Q: How can a nanobody hold a site that mixes exposed hydrophobic side chains with charges of both signs? The target is a RimI-like acetylase from Chitinophaga: MNGAIYVRHVSVKDAAQVAALSAELGYPSTVKDTISYIQAIDKSICDVAYVAVSGETVVGWIHVLYTIRLECGPFCEIGGLVVARNAHGKGIGRLLIEKAKKWSAERNIDKLRVRTNVIREGAQAFYTKTGFIECKQQKVYEYTIGAETLSEKAAVENTKVSEQATGQQ

The starting nanobody, numbered sequentially rather than by an antibody scheme, is: EVQLVESGGGLVQAGGSLRLFCAASGFTFGNRPTAWLRQAPGKRREWVALILHPDHIAYADSVKDRFTISRDNAKNTVSLQMNSLKPEDTAIYFCARTYSGYLSLWGQGTQVTVSS

Predicted starting complex, target first:
């Protein structure tokens, strides 16, 4: 035995596998960029990222952040959660969610929020099953700064969801 | 020039106390999230105390009830009072504060060594 699964903090050594998992979710990223993201999160006192590991294989990751909004004050947010498709059904997502809940509770924050694409029915069912309650839906708009100087064309949506999106209510 | 400088580290016997200070120059701490973290040899850096909102303080379980974080905006300092010190508290202690976007500013650290 044992493909025992454990959860630990992400490190730059995980970057290739983290990037591969992000691409499975539809958010492709280079290994170089993923290293940069991991380093930025590691240096932030308001973020954490964990990986779920089976042996030497990264089978999932979660990113959690602390933030504050003018209209509702402080909360924690899941910036992203992914589990490898070939590792679904093994409770990995629940293990990652429990780490996010603990991280939030240790900070005395009583709200943990997540946004998911409405067309991903499996994700919606998962969050409901793990105790989340749908509170709203929203549209995400993106504007690319400086695009008018080059082409005067519309902005391109970036993959970063959490802190630039202020539509949560 | 913007920097954080930690001080107050040193050698102390187990059961003793130390008070660490973090002084900011070139900016004020204000209400921005601020933390003390530590790194023991061969171990990952871990947080020990946080101020996330002006009134929102949290401690790691390993230091709860022994350490106290406080911010003195009049002196532009953040401090960590460490009581009932144990050998496992031996580490380099860092002060960090959010600075620009997601970036945090870090001090260079101060050594705390707890002898048995």
């Amino acid at each position: 035995m044992n493909g025992a699964i454990y959860v630990r903090h992400v490190s730059v050594k995980d970057a290739a596998q983290v990037a591969a998992l992000s691409a499975e979710l539809g958010y492709p990223s280079t290994v170089k960029d993923t290293i940069s993201y991991i380093q930025a999160i590691d240096k932030s006192i308001c973020d954490v990222a964990y990986v779920a590991v089976s042996g030497e294989t990264v089978v999932g990751w979660i990113h959690v952040l602390y933030t504050i909004r003018l209209e509702c004050g402080p909360f924690c947010e899941i910036g992203g959660l992914v589990v490898a498709r070939n590792a679904h059904g093994k409770g990995i997502g629940r293990l990652l969610i429990e780490k996010a809940k603990k991280w939030s509770a240790e900070r005395n924050i009583d709200k943990l929020r997540v946004r998911t694409n409405v067309i991903r029915e499996g994700a919606q069912a998962f969050y409901t099953k793990t105790g989340f309650i749908e509170c709203k839906q929203q549209k995400v708009y993106e504007y690319t700064i400086g695009a008018e100087t080059l082409s005067e064309k519309a902005a391109v949506e970036n993959t970063k969801v959490s802190e630039q999106a202020t539509g949560q209510q | 020039e913007v920097q954080l400088v930690e001080s107050g580290g040193g050698l102390v016997q187990a059961g003793g106390s130390l008070r660490l200070f973090c002084a900011a120059s070139g900016f004020t701490f204000g209400n921005r999230p601020t933390a003390w973290l530590r790194q023991a040899p061969g171990k990952r850096r871990e947080w020990v105390a946080l101020i996330l909102h002006p009134d929102h303080i949290a401690y790691a379980d390993s230091v709860k009830d022994r350490f106290t974080i406080s911010r003195d905006n009049a002196k532009n300092t953040v401090s960590l009072q460490m009581n009932s010190l144990k050998p496992e508290d031996t580490a380099i202690y860092f002060c960090a504060r959010t600075y620009s976007g997601y970036l945090s500013l870090w001090g260079q650290g101060t050594q705390v060594t707890v002898s048995s």

A: It has to cover the hydrophobic groups while leaving polar ones with partners. Structures and binding outcomes here all come from modelled complexes, with nothing measured. Each variant is compared with the template, the best design so far. Changed residues always belong to the binder, and the residues they touch to the target.

Q: Take T34P, L50S and H56G. Thr34 in CDR1 grazes the target's Ile45. In CDR2, Leu50 rests against Arg107, while His56 hydrogen-bonds to the backbone of Arg107 and Asn108. Is predicted binding tighter, looser or the same?

A: Far looser, with no reliable pose. Shrinking two contact residues may remove too much, though proline could also distort CDR1.

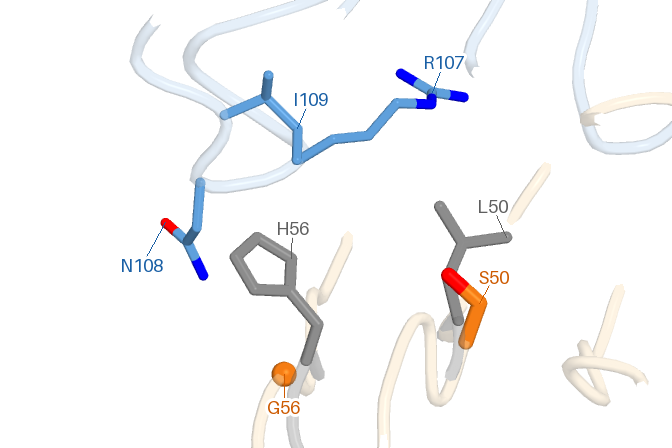
H56G and L50S, overlaid on the template's pose near target Arg107 and Asn108, with old side chains gray, new ones orange and target residues blue. Only one of the repeated predictions is pictured each time, with dashes for its possible hydrogen bonds; the description keeps to bonds found in a majority of the models.

Q: Do H56N, A58S and S104D weaken the interaction? Besides His56's bonds, Ala58 lies against Arg107, and Ser104 in CDR3 hydrogen-bonds to Ile45's backbone.

A: Yes, greatly, in the prediction. The binder finds no convincing placement, and no single change can be blamed.

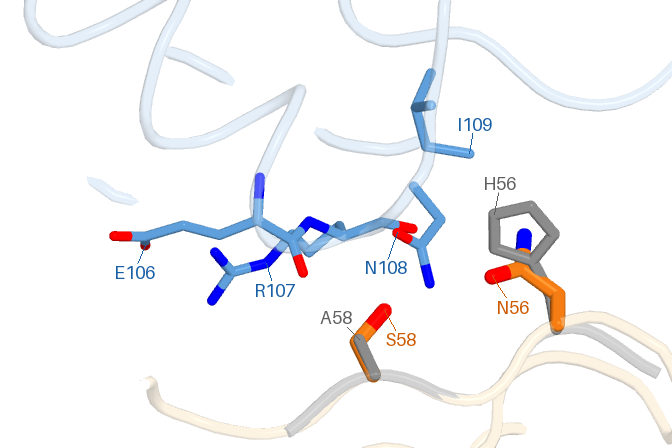
H56N and A58S, overlaid on the template's pose near target Glu106 to Ile109.

Q: What do H56N and S104D do to the complex's strength alongside F29L? Phe29 in CDR1 makes no lasting contact.

A: They are predicted to weaken it sharply, again leaving the pose uncertain. The shared pair looks suspect on this template, but neither member is isolated.

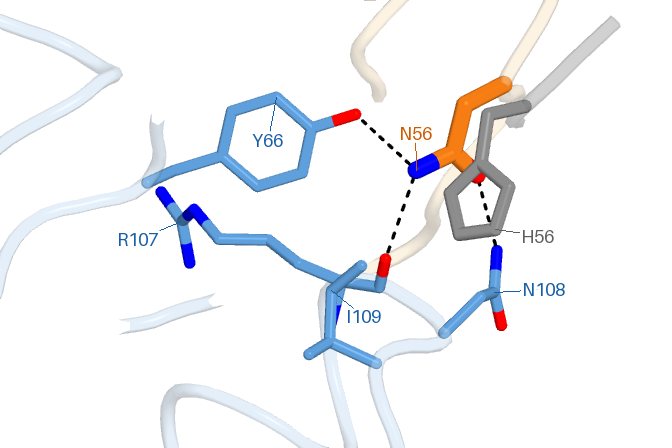
H56N near target Tyr66, Arg107 and Asn108.

Q: With P54G and H56N, would the complex be more or less stable? Pro54 in CDR2 has no steady contact, while His56 touches Arg107 and Asn108.

A: Much more stable, as modelled, and this becomes the template. Asn56 keeps the bond to Arg107's backbone and also hydrogen-bonds to Asn108. Gly54 has no steady partner, but may free the loop to seat the amide, which could explain why H56N fares poorly in the variants retaining Pro54.

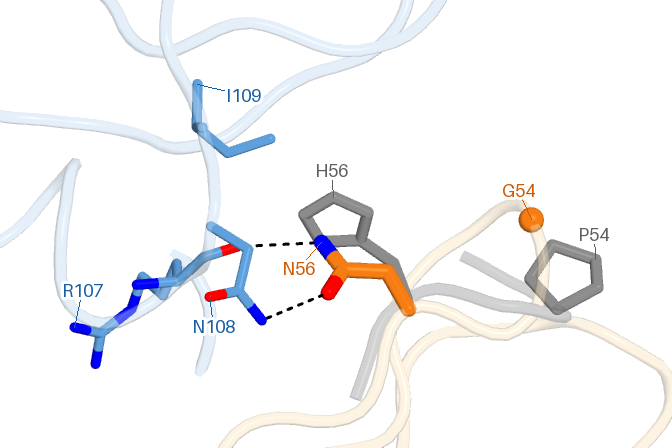
H56N and P54G near target Arg107 to Ile109.

Q: Is the variant with T98A and Y99E a stronger or weaker binder? In CDR3, Thr98 sits against Ile45, and Tyr99 has no regular partner.

A: A far weaker one by prediction, with no dependable pose. Losing threonine's hydroxyl and methyl could matter, as could the added charge.

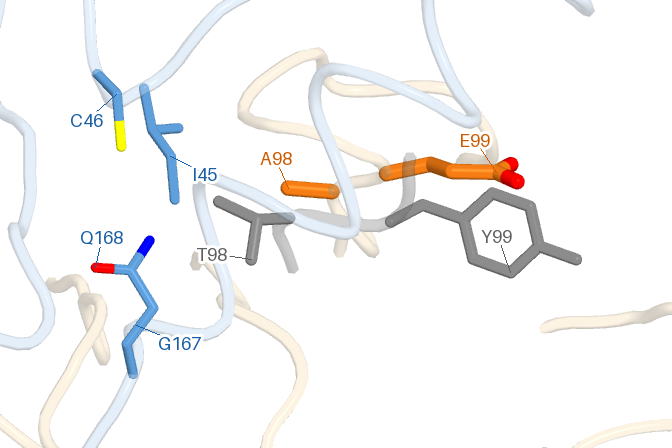
T98A and Y99E near target Ile45 and Cys46.

Q: Would P33L, T34G and L52F be a step backward? Pro33 in CDR1 meets Cys46, Thr34 brushes Ile45, and Leu52 in CDR2 lies against Tyr66 and Arg107.

A: Yes, predicted binding worsens greatly, and no clear pose emerges. CDR1 may lose its shape, or phenylalanine may fit poorly in leucine's space.

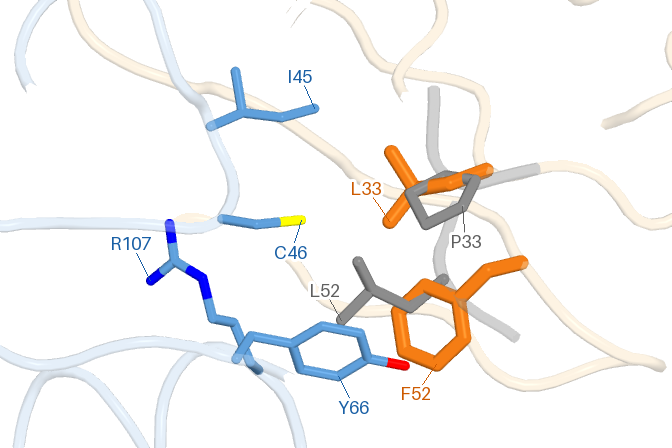
P33L and L52F near target Cys46, Tyr66 and Arg107.

Q: What is the verdict on P33S, H53N and S104Y? Pro33 touches Cys46, and Ser104 bonds to Ile45's backbone. His53 in CDR2 hydrogen-bonds to Tyr66 and leans on it and Ile68.

A: Much looser in the model, with placement unresolved. Two rings that cover target side chains go at once, while tyrosine may crowd the backbone bond.

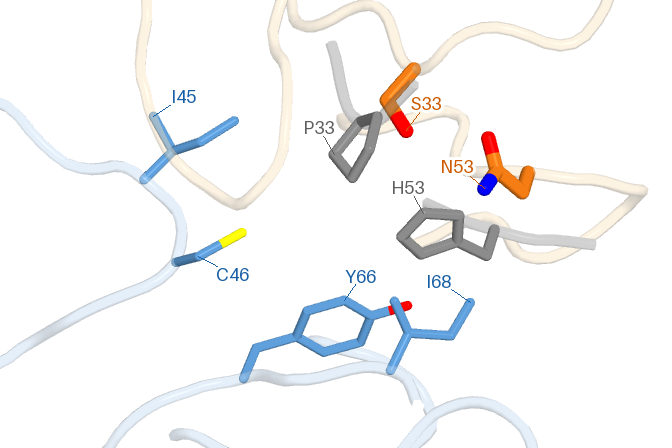
H53N and P33S near target Cys46, Tyr66 and Ile68.

Q: Do P33G, R97I and Y99V weaken the interaction? Pro33 covers Cys46, Arg97 in CDR3 skims Ile45, and Tyr99 lacks steady contact.

A: Yes, the predicted loss is large, with no trustworthy pose. Pro33 is the only firm contact replaced, which suggests its ring matters, although the CDR3 changes could alter that loop.

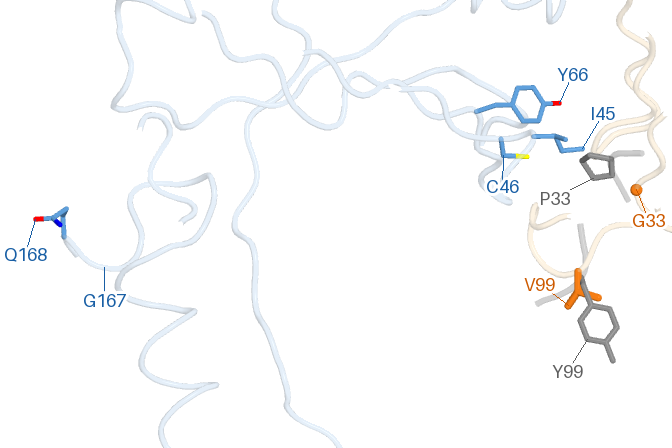
P33G and Y99V near target Ile45, Cys46 and Tyr66.

Q: What do T98A and S104D do to the complex? Thr98 rests on Ile45, and Ser104 bonds to its backbone.

A: They weaken it greatly in the prediction, leaving no settled pose. T98A is common to two losses, so alanine may be inadequate here.

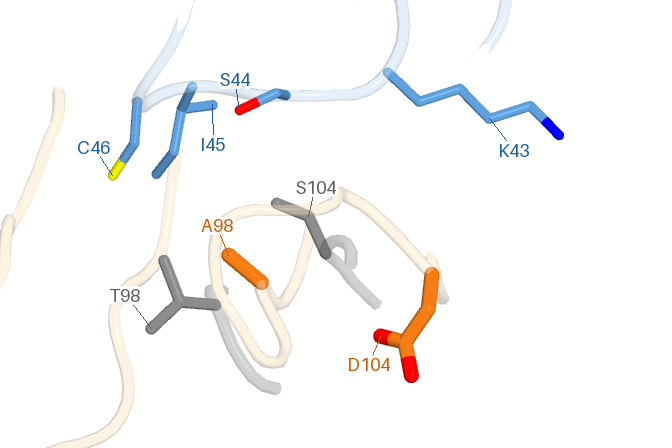
T98A and S104D near target Lys43 to Cys46.

Q: If T98A and S104E replace those same Ile45 contacts, is the complex more or less stable?

A: Far less stable than the template, as computed, and again without a firm pose. A longer acid offers no rescue, consistent with T98A being the problem.

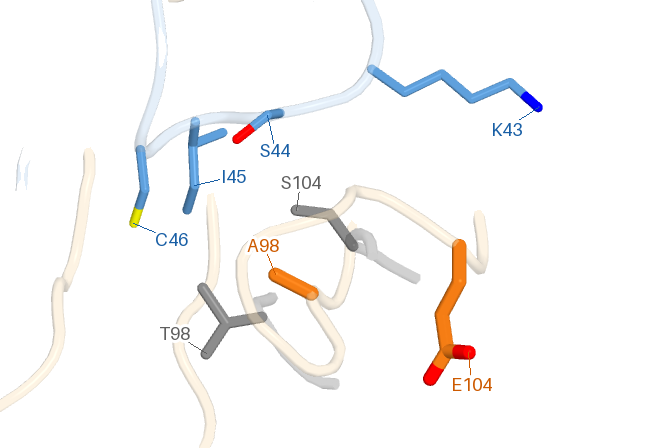
T98A and S104E near target Lys43 to Cys46.

Q: Do L52K, Y102G and S104M make a stronger or weaker binder? Leu52 contacts Tyr66 and Arg107, Tyr102 in CDR3 rests on Ala40, and Ser104 bonds to Ile45.

A: A much weaker one is predicted, with no credible placement. Lysine may repel Arg107, glycine removes a ring, and methionine lacks serine's hydroxyl.

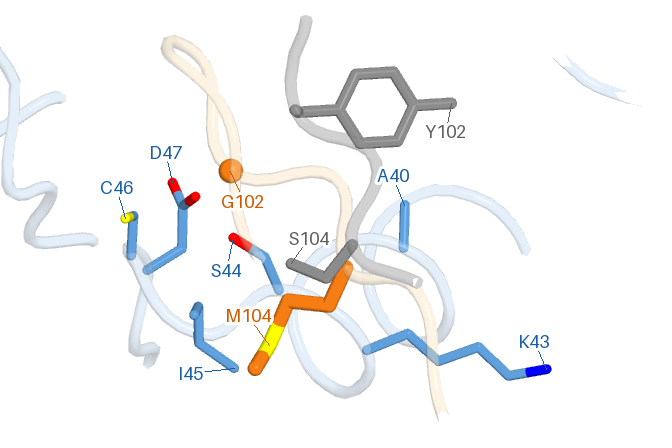
S104M and Y102G, overlaid on the template's pose near target Ala40 and Ile45.

Q: Would L50F, L52M and N56M be a step backward? Both leucines lie against Arg107, Leu52 also meets Tyr66, and Asn56 bonds to Arg107 and Asn108.

A: Yes, modelled binding worsens sharply and the pose is uncertain. Methionine cannot reproduce the amide's hydrogen bonds, and hydrophobicity alone may not replace leucine's shape.

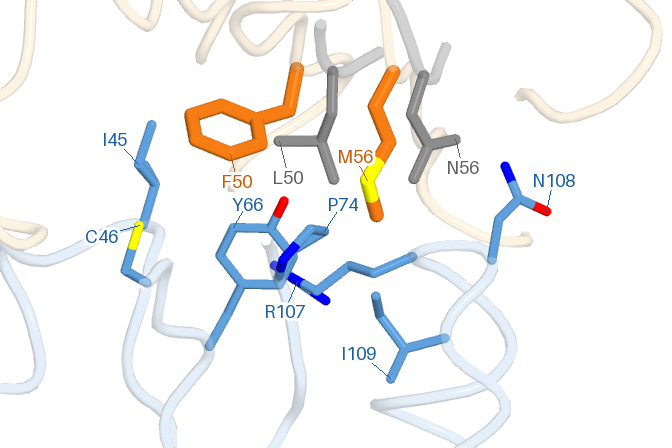
N56M and L50F near target Tyr66, Arg107 and Asn108.

Q: Are R32A, L103K and S104D tighter, looser or the same? Arg32 in CDR1 and Leu103 in CDR3 have no steady contacts, and Ser104 bonds to Ile45's backbone.

A: Tighter, by prediction, and all three enter the template. Asp104 keeps the backbone bond, Ala32 and Lys103 have no lasting partners, and Tyr102 loses its contact with Ala40. The contacts do not explain the gain, but aspartate's earlier losses evidently depend on context.

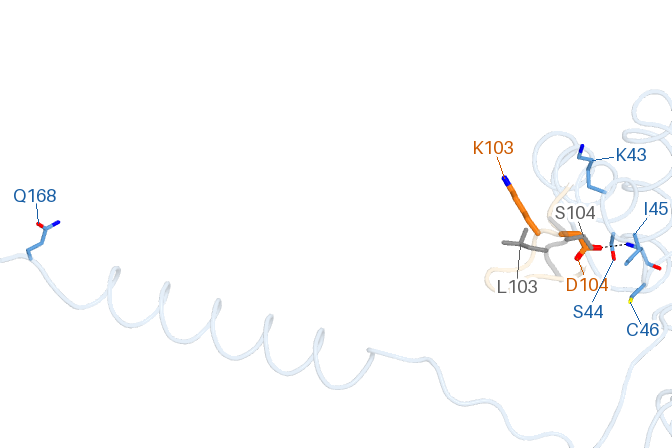
S104D and L103K near target Lys43 to Cys46.

Q: Do P33H, L52F and A96G weaken the interaction? Pro33 meets Cys46, Leu52 meets Tyr66 and Arg107, and Ala96 in CDR3 just reaches Ile45.

A: Yes, severely in the model, with no reliable pose. Every replacement of Pro33 or Leu52 accompanies a loss, suggesting close shape requirements, though none is tested alone.

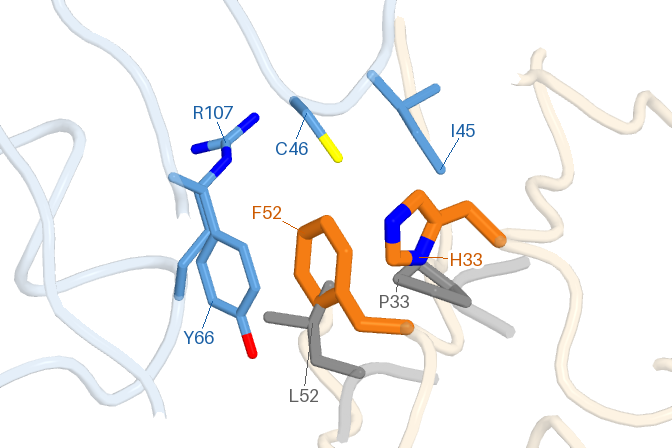
L52F and P33H near target Cys46, Tyr66 and Arg107.

Q: What do A58S, T98S and Y99E do to the complex's strength? Ala58 now only grazes Glu106, Arg107 and Asn108, Thr98 rests on Ile45, and Tyr99 has no steady partner.

A: They are predicted to strengthen it and are kept. Both serines preserve the old contacts, and Glu99 finds no regular partner. Elsewhere, the binder's Trp47 gains contact with Arg107, Leu52 with Ile109, and Tyr102 with Ala40. Serine retains the hydroxyl that alanine lacks at 98, which may explain their different fates, although the accompanying changes differ too.

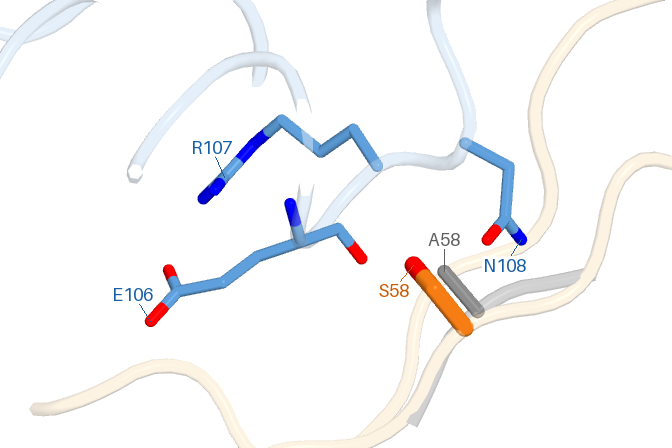
A58S near target Glu106, Arg107 and Asn108.

Q: Which design is best overall?

A: This last variant, with a confidently modelled interface and far better predicted binding than the start. It carries R32A, P54G, H56N, A58S, T98S, Y99E, L103K and S104D: EVQLVESGGGLVQAGGSLRLFCAASGFTFGNAPTAWLRQAPGKRREWVALILHGDNISYADSVKDRFTISRDNAKNTVSLQMNSLKPEDTAIYFCARSESGYKDLWGQGTQVTVSS

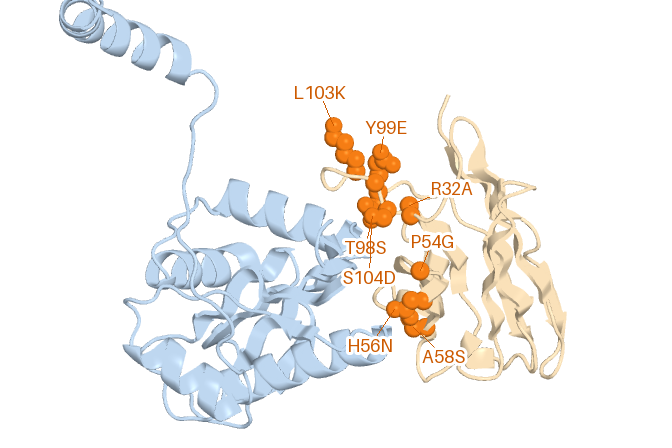
The final complex, with the target pale blue, the binder pale orange and side chains differing from the start as orange spheres.

Q: What does this target want from a binder?

A: Around the target's Ile45 and Cys46, the predictions favor compact residues: Pro33, Ala35, serine or threonine at 98, and aspartate or serine at 104 bonding to the backbone. Around its Tyr66 and Arg107, they favor leucines at 50 and 52, His53, and a hydrogen-bonding Asn56 paired with Gly54. Tyr102 covers the target's Ala40 and bonds to Asp47.

The framework contributes too, though its positions go untested. The binder's Arg44 and Arg45 form salt bridges with the target's Asp42, Trp47 lies against Glu106 and Arg107, and Trp106 against Lys43 and Ile45.

The predictions argue against alanine at 98, glycine or methionine at 56, and replacing Pro33 or either leucine. Each caution rests on combined changes, and the same substitution can appear in both losing and winning variants, so it needs judging alongside its companions.